A tryptophan on a helix, with acidic and polar side chains on either side, marked the middle of the site on the target, a DUF4142 domain-containing protein from Myroides. The binder was a helical minibinder of 82 residues.

Target sequence: MIFLALIIALAAIACKERPTAKDPEKMAKDQNKANLDHTNYSQGNYHREDSKQGMNQNNHNDKKYADIIVDVISDQLYEIELAKTGKTRANSLRVREFATELEKHHTKRLQQLNALAGQFNYAIPRNLSDSQWKDIQDIESTNSKKFDKKWIDEVISAHNKAVDILIKGIDKTDHINIKNELNNTLQEVRSHLESANYIKNNIINK

Starting binder: NLLIEQAAAQLEEYADFVAMVHPQDIGTEADQKEASKLKVRLRRALHEYEVSGSEADRQELQEAMRVLKVFQERILAEAARQ

Folding the sequences together gives this model.
């Protein structure tokens, strides 16, 4: 009885330890690398009579495509949380309306990117990293007087980073369905940047 | 899942509370920063539990909900004494 009670107490102490920091983007990339390395190692001669289908089934660029898709999804997850922060904290009605649009658009875009990743059986991040949550925390805790400017500057910064990721990804991908989805995402991100710059210059910096 | 629904409802109620506190400057600047920290903790815990369904993430979600509620009760009690 005493030994059983001690084992339960030790298990309870271990269960109360602080959770380790999560890095879902790195975990997804590591999982994709492991999956692709196992598939390549275990895959014998894979012979198809239709070379177009054989090329798709034997795509030796899958690691690169997976990394691009993971990077874009990770950005979309961050953009959604950033939008939620602006939706509740922004002082300007126009800024809150813009944040609501961003949440809606990025949520739909995330769903489309997730479906694309599912077609390739790629692992994807499903949450923000510890560092992305810290960035959200910093924005969320900005004082009311400075909030709208700090938030719009972060939106512009995040969208500029997304443009760079997307341009590089489009250049590196030969797969038409991936390239088309990245182009659609880029068009949407550029539209958001145009609106964000307008709001910064004409609503916030008035 | 009932816990997920309760956490979502608490975040919505808390958003209304934060909107009232921020413009009215109820509490100290340190309290306002703590309020923001607890909101983000609960939002993160909810998303992580929705993904994993794990017991560890469920316990963190319940703890984040409890800590936010205790904080709100303290701030309201302090405001009532003023």
């Amino acid at each position: 009885m005493i030994f059983l009670a001690l084992i339960i107490a030790l298990a309870a102490i271990a269960c109360k330890e602080r959770p380790t920091a999560k890095d879902p983007e790195k975990m997804a990339k590591d999982q994709n690398k492991a999956n692709l390395d196992h598939t390549n190692y275990s895959q014998g001669n894979y012979h198809r009579e239709d070379s177009k289908q054989g090329m798709n089934q034997n795509n030796h660029n899958d690691k690169k495509y997976a990394d691009i898709i993971v990077d874009v999804i990770s950005d979309q997850l961050y953009e959604i949380e950033l939008a939620k922060t602006g939706k509740t904290r922004a002082n300007s009605l126009r800024v809150r309306e813009f944040a609501t649009e961003l949440e809606k658009h990025h949520t739909k875009r995330l769903q489309q990117l997730n479906a694309l990743a599912g077609q390739f059986n790629y692992a994807i991040p499903r949450n923000l990293s510890d560092s992305q949550w810290k960035d959200i925390q910093d924005i969320e805790s900005t004082n009311s007087k400075k909030f709208d400017k700090k938030w719009i500057d972060e939106v512009i910064s995040a969208h500029n980073k997304a443009v760079d990721i997307l341009i590089k990804g489009i250049d590196k991908t030969d797969h038409i369905n991936i390239k088309n989805e990245l182009n659609n995402t880029l068009q949407e991100v550029r539209s958001h940047l145009e609106s964000a710059n307008y709001i910064k210059n004409n609503i916030i910096n008035k | 899942n009932l816990l997920i629904e309760q956490a979502a409802a608490q975040l919505e109620e808390y958003a209304d509370f934060v909107a009232m506190v921020h413009p009215q400057d109820i509490g100290t600047e340190a309290d306002q920063k703590e309020a923001s920290k607890l909101k983000v903790r609960l939002r993160r815990a909810l998303h992580e539990y929705e993904v994993s369904g794990s017991e560890a993430d469920r316990q963190e979600l319940q703890e984040a909900m409890r800590v936010l509620k205790v904080f709100q009760e303290r701030i309201l009690a302090e405001a009532a004494r003023q």

All structures and changes in binding described here were computed predictions, and none was checked by experiment. Each design made replacements in the best binder so far, called the reference, and was compared with it.

## Design 1: Glu48Asp

Glu48, on binder helix 2, only grazed the target's Asn127 and Trp133, the central tryptophan. Shortening it was predicted to be tolerated. Asp48 formed a hydrogen bond to Asn127 and the binder shifted, with no net gain, so the starting binder remained the reference.

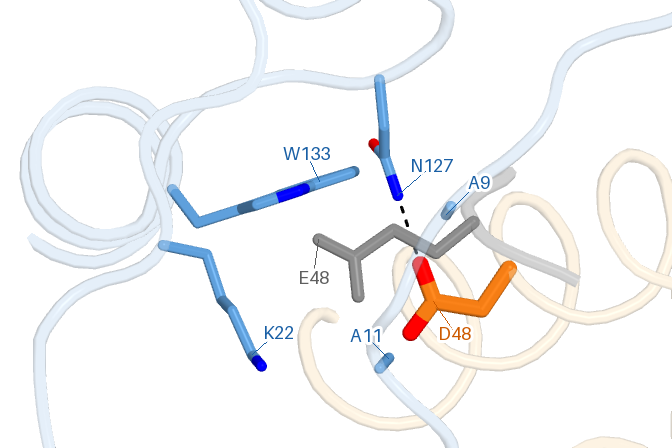
Glu48Asp, with the old side chain gray, the new one orange and target residues, including Lys22, Asn127 and Trp133, blue. In every panel, a dashed line is a polar contact in that particular model; some don't hold up in repeat predictions, and the text doesn't count them.

## Design 2: Arg43His + His47Asp

On helix 2, Arg43 formed a salt bridge with target Glu81, while His47 rested against target Asn127 and Trp133. The pair was predicted to be severely damaging. The binder could not be placed reliably, leaving its new contacts unknown. Losing the salt bridge while adding an acid near Glu81 was a plausible cause.

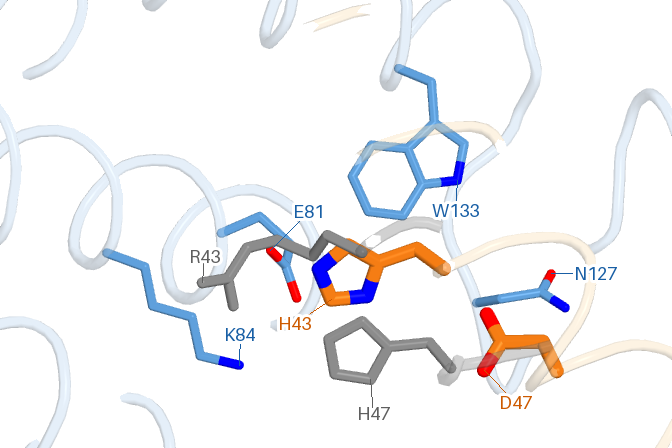
Arg43His + His47Asp, with target Glu81, Lys84, Asn127 and Trp133.

## Design 3: Val40Thr + Arg43Phe

Val40 lay against target Trp133, Gln137 and Glu140, one helical turn from the binder's Arg43 and its salt bridge. These replacements were predicted to destabilize the complex greatly, and again no trustworthy arrangement emerged. Threonine made a packing position more polar and phenylalanine removed a charge, so either could have been responsible.

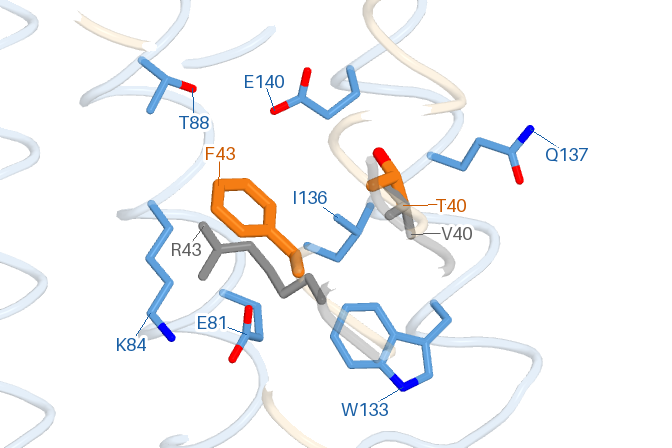
Val40Thr + Arg43Phe, with target residues including Glu81, Trp133, Gln137 and Glu140.

## Design 4: Gln24Asn

Gln24, on helix 1, had no persistent contact with the target. Trimming it by one methylene group was predicted to be advantageous. Asn24 had no lasting partner either, so the contacts did not explain the gain. This design became the reference.

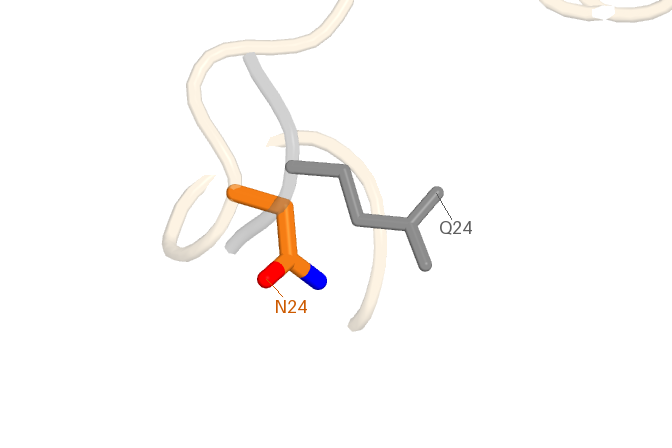
Gln24Asn, with no target residue near enough to draw.

## Design 5: Arg44Gln

Arg44, on helix 2, lay against target Asp130 and Trp133 and formed a salt bridge with the aspartate. Glutamine here was predicted to be highly damaging. It kept only the Trp133 contact, and the binder moved, gaining a hydrogen bond from its Asn24 to target Asn91 but losing packing elsewhere. Binder Glu48 also came close to Asp130, suggesting that an attraction had given way to a repulsion.

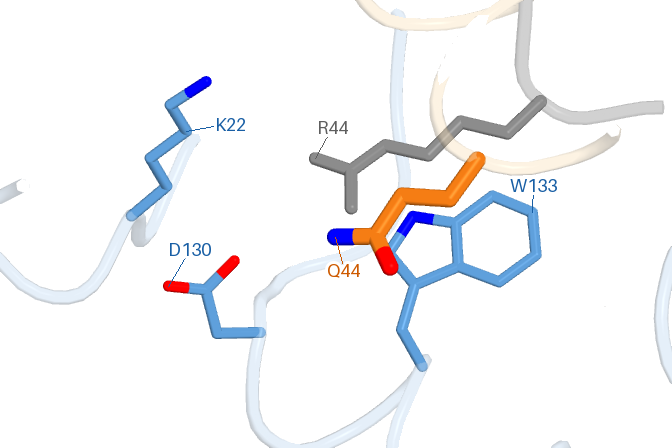
Arg44Gln, with target Lys22, Asp130 and Trp133.

## Design 6: Ala15Gln

Ala15, on helix 1, sat against target Thr88. The larger residue was predicted to destabilize the complex. Gln15 still met Thr88, but the binder shifted: its Arg43 gained a salt bridge to target Glu140, while its His22 and Val51 left target Arg89 and Asn127, respectively. The added bulk may have pushed the helices out of position.

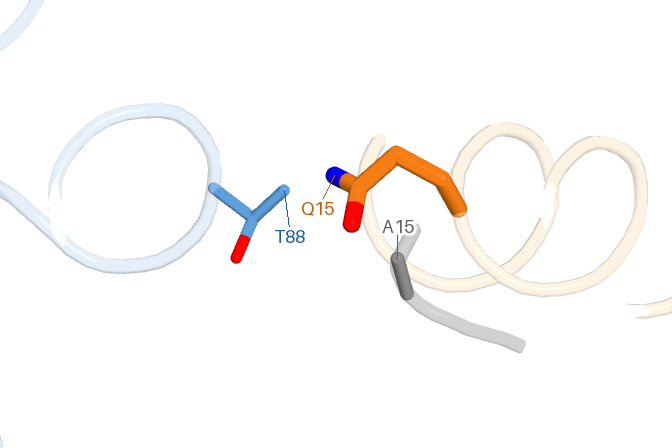
Ala15Gln beside target Thr88.

## Design 7: Arg44His

The reference still had Arg44 spanning target Asp130 and Trp133. With histidine, a large destabilization was predicted. His44 touched Trp133 but made no salt bridge, and binder Glu48, though now hydrogen-bonded to target Asn127, again approached Asp130. Shorter and mostly neutral, histidine probably could not supply the charge that this spot favored.

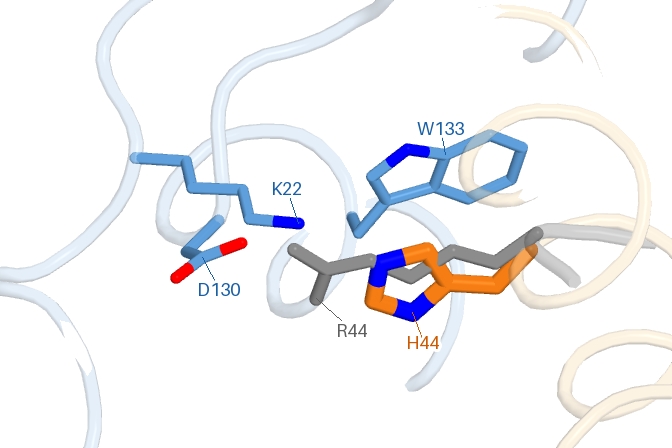
Arg44His, with target Lys22, Asp130 and Trp133.

## Design 8: His47Thr + Glu48Asp

In the current reference, His47 hydrogen-bonded to target Glu81 and leaned on both it and Trp133, while Glu48 formed a salt bridge with target Lys22. Together the replacements were predicted to stabilize the complex substantially. Thr47 only brushed target Asn127 and Trp133, and Asp48 hydrogen-bonded to Asn127.

Two shorter side chains may have let helix 2 settle more comfortably. Glu48Asp alone had made little difference in the starting binder, but His47Thr was never tried alone, so its effect could not be separated from that of the combination. Both were carried forward with Asn24 as the new reference.

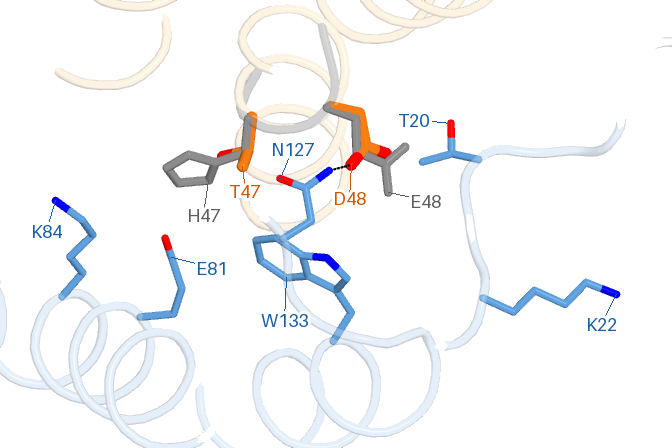
His47Thr + Glu48Asp, with target residues including Lys22, Glu81, Asn127 and Trp133.

## Design 9: Glu50Gln

Glu50, on helix 2, made no consistent contact with the target. Its replacement by the neutral amide was predicted to be very damaging. Gln50 also stayed clear of the target, but the binder moved and its Arg44 lost packing against target Asp130. Direct contacts offered no explanation, although the acid might have helped position nearby binder side chains.

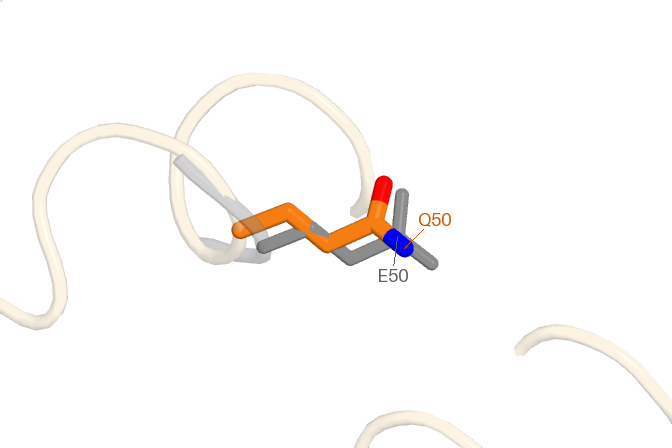
Glu50Gln, with no target residue within drawing range.

## Design 10: His22Gln + Pro23Gln

On helix 1, His22 touched and hydrogen-bonded to target Arg89, and Pro23 skimmed target Ser144. The predicted effect was neutral, and the reference stood. Gln22 stayed against Arg89 but hydrogen-bonded to the Ser144 backbone instead, while Gln23 lightly met target Asn91 and Ser144. Binder Arg44 lost packing against target Asp130. One hydrogen bond seemingly made up for the other.

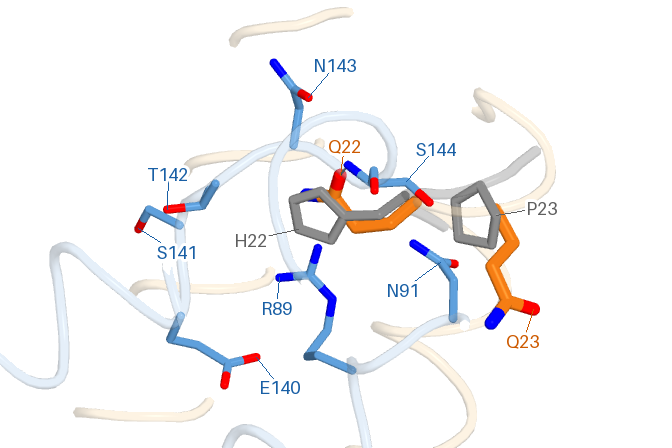
His22Gln + Pro23Gln, with target residues including Arg89, Asn91 and Ser144.

## Design 11: Val18Trp + Ser36Ala

Val18, on helix 1, scarcely reached target Arg89 and Glu140. Ser36, on helix 2, lay against target Glu140 and Ser141 and hydrogen-bonded to the Glu140 backbone. This pair was predicted to destabilize the complex strongly. Ala36 kept the packing without the hydrogen bond, Trp18 merely grazed Arg89, and the binder shifted. The missing hydroxyl, the bulky ring or both may have been to blame.

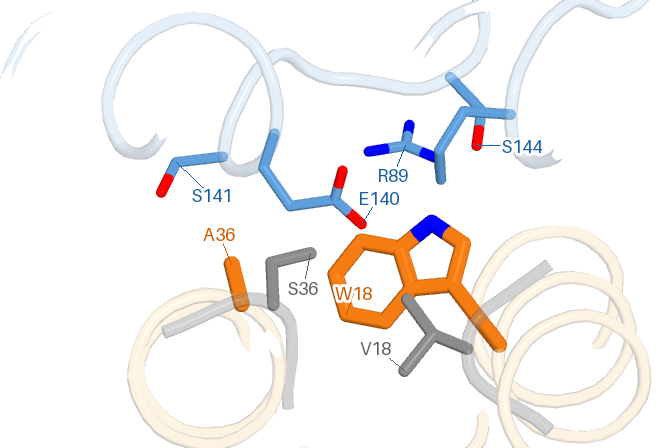
Val18Trp + Ser36Ala, with target Arg89, Glu140, Ser141 and Ser144.

## Design 12: Ala15Ile + Lys37His

Ala15 now made only slight contact with target Thr88, and Lys37, on helix 2, rested on target Gln137. The combination was predicted to be damaging. Both new residues kept those partners, while binder Thr47 gained packing against target Trp133 and binder Arg43 lost it against target Lys84. As with Ala15Gln, extra bulk was a possible cause, but Lys37His could also have contributed.

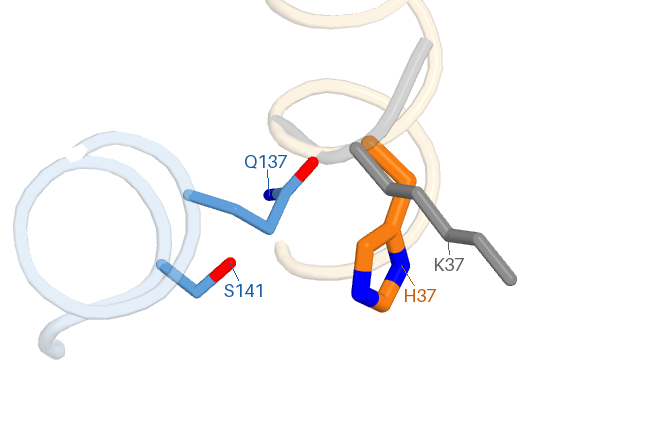
Lys37His, with target Gln137 and Ser141.

## Design 13: Asp48Asn

Asp48 hydrogen-bonded to target Asn127. An amide of nearly the same shape was predicted to be severely damaging. Asn48 retained the bond, but the binder shifted and its His22 lost packing against target Arg89. Since glutamate and aspartate had performed alike earlier, the negative charge probably mattered beyond this hydrogen bond.

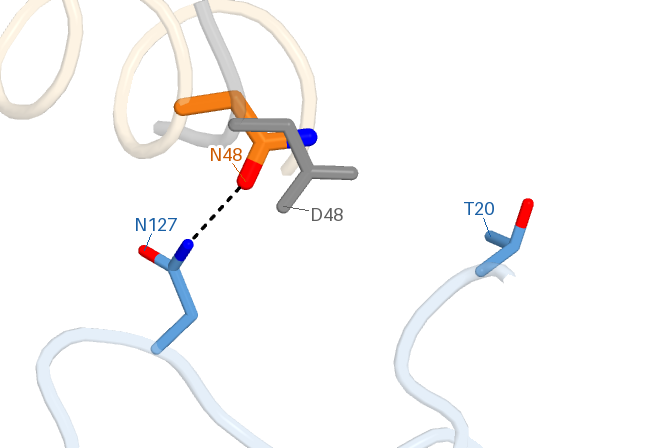
Asp48Asn, with target Thr20 and Asn127.

## Design 14: Arg43Ala + Asp57Ala

Arg43 stretched across target Glu81, Lys84 and Trp133, pairing with Glu81 despite the lysine's nearby positive charge. Asp57, on helix 3, had no regular target partner. Two alanines were predicted to destabilize the complex markedly. Ala43 touched only Trp133, Ala57 remained free of the target, and in the shifted binder Lys39 lost its hydrogen bond to target Thr88. The missing salt bridge was the likelier cause, though Arg43 was never replaced alone.

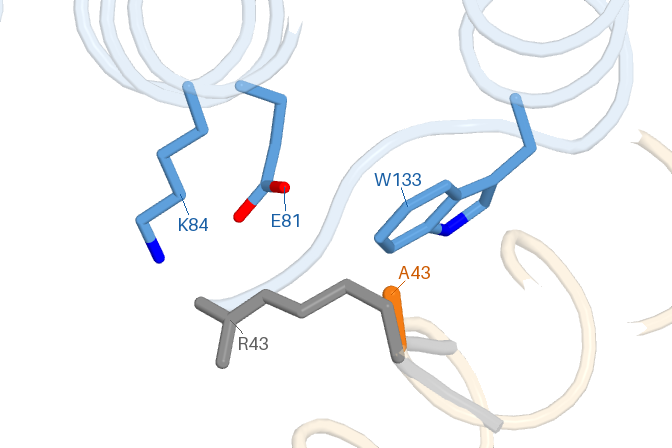
Arg43Ala, with target Glu81, Lys84 and Trp133.

## Design 15: Arg44Tyr

Arg44 still paired with target Asp130 and lay against target Trp133. Tyrosine was predicted to be highly damaging. It met target Asn127 and Trp133 and hydrogen-bonded to Asp130 and to the target backbone at Leu128 and Asp130. However, the binder moved, and its Ser36 traded the backbone of target Glu140 for the side chain. As with glutamine and histidine, the salt bridge was gone, and new hydrogen bonds apparently could not compensate.

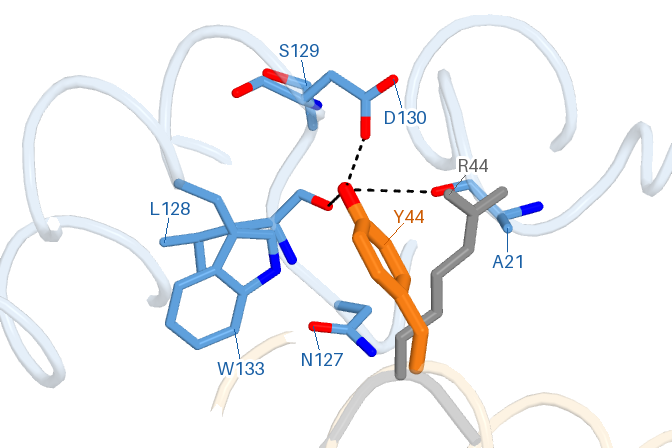
Arg44Tyr, with the old binder laid onto the new pose and target residues including Asn127, Leu128, Asp130 and Trp133.

## What the predictions favored

Design 8 was the best overall. It carried Gln24Asn + His47Thr + Glu48Asp and was predicted to form a far more stable complex than the starting binder, with a confidently modelled interface.

Final binder: NLLIEQAAAQLEEYADFVAMVHPNDIGTEADQKEASKLKVRLRRALTDYEVSGSEADRQELQEAMRVLKVFQERILAEAARQ

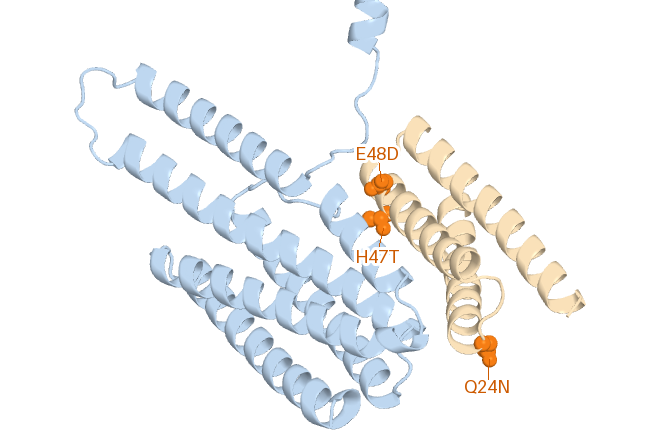
The final complex, with the target pale blue, the binder pale orange and side chains that differ from the start as orange spheres.

Binder helix 2 carried most of the interface. The predictions favored long, positive side chains at its positions 43 and 44, where arginines paired with target Glu81 and Asp130 while resting on Trp133. Beside them, the best binder kept compact, nonpolar Val40 against that tryptophan, Lys39 paired with target Glu140, and the Ser36 hydroxyl by the Glu140 backbone. Farther along, the predictions favored a small threonine at binder position 47 together with aspartate at 48.

Elsewhere on the binder, they favored alanine at 15, asparagine at 24 and glutamate at 50, and tolerated glutamines at 22 and 23. They argued against removing either arginine, neutralizing Asp48 or Glu50, or enlarging Ala15, even when the replacement preserved contacts or added new ones.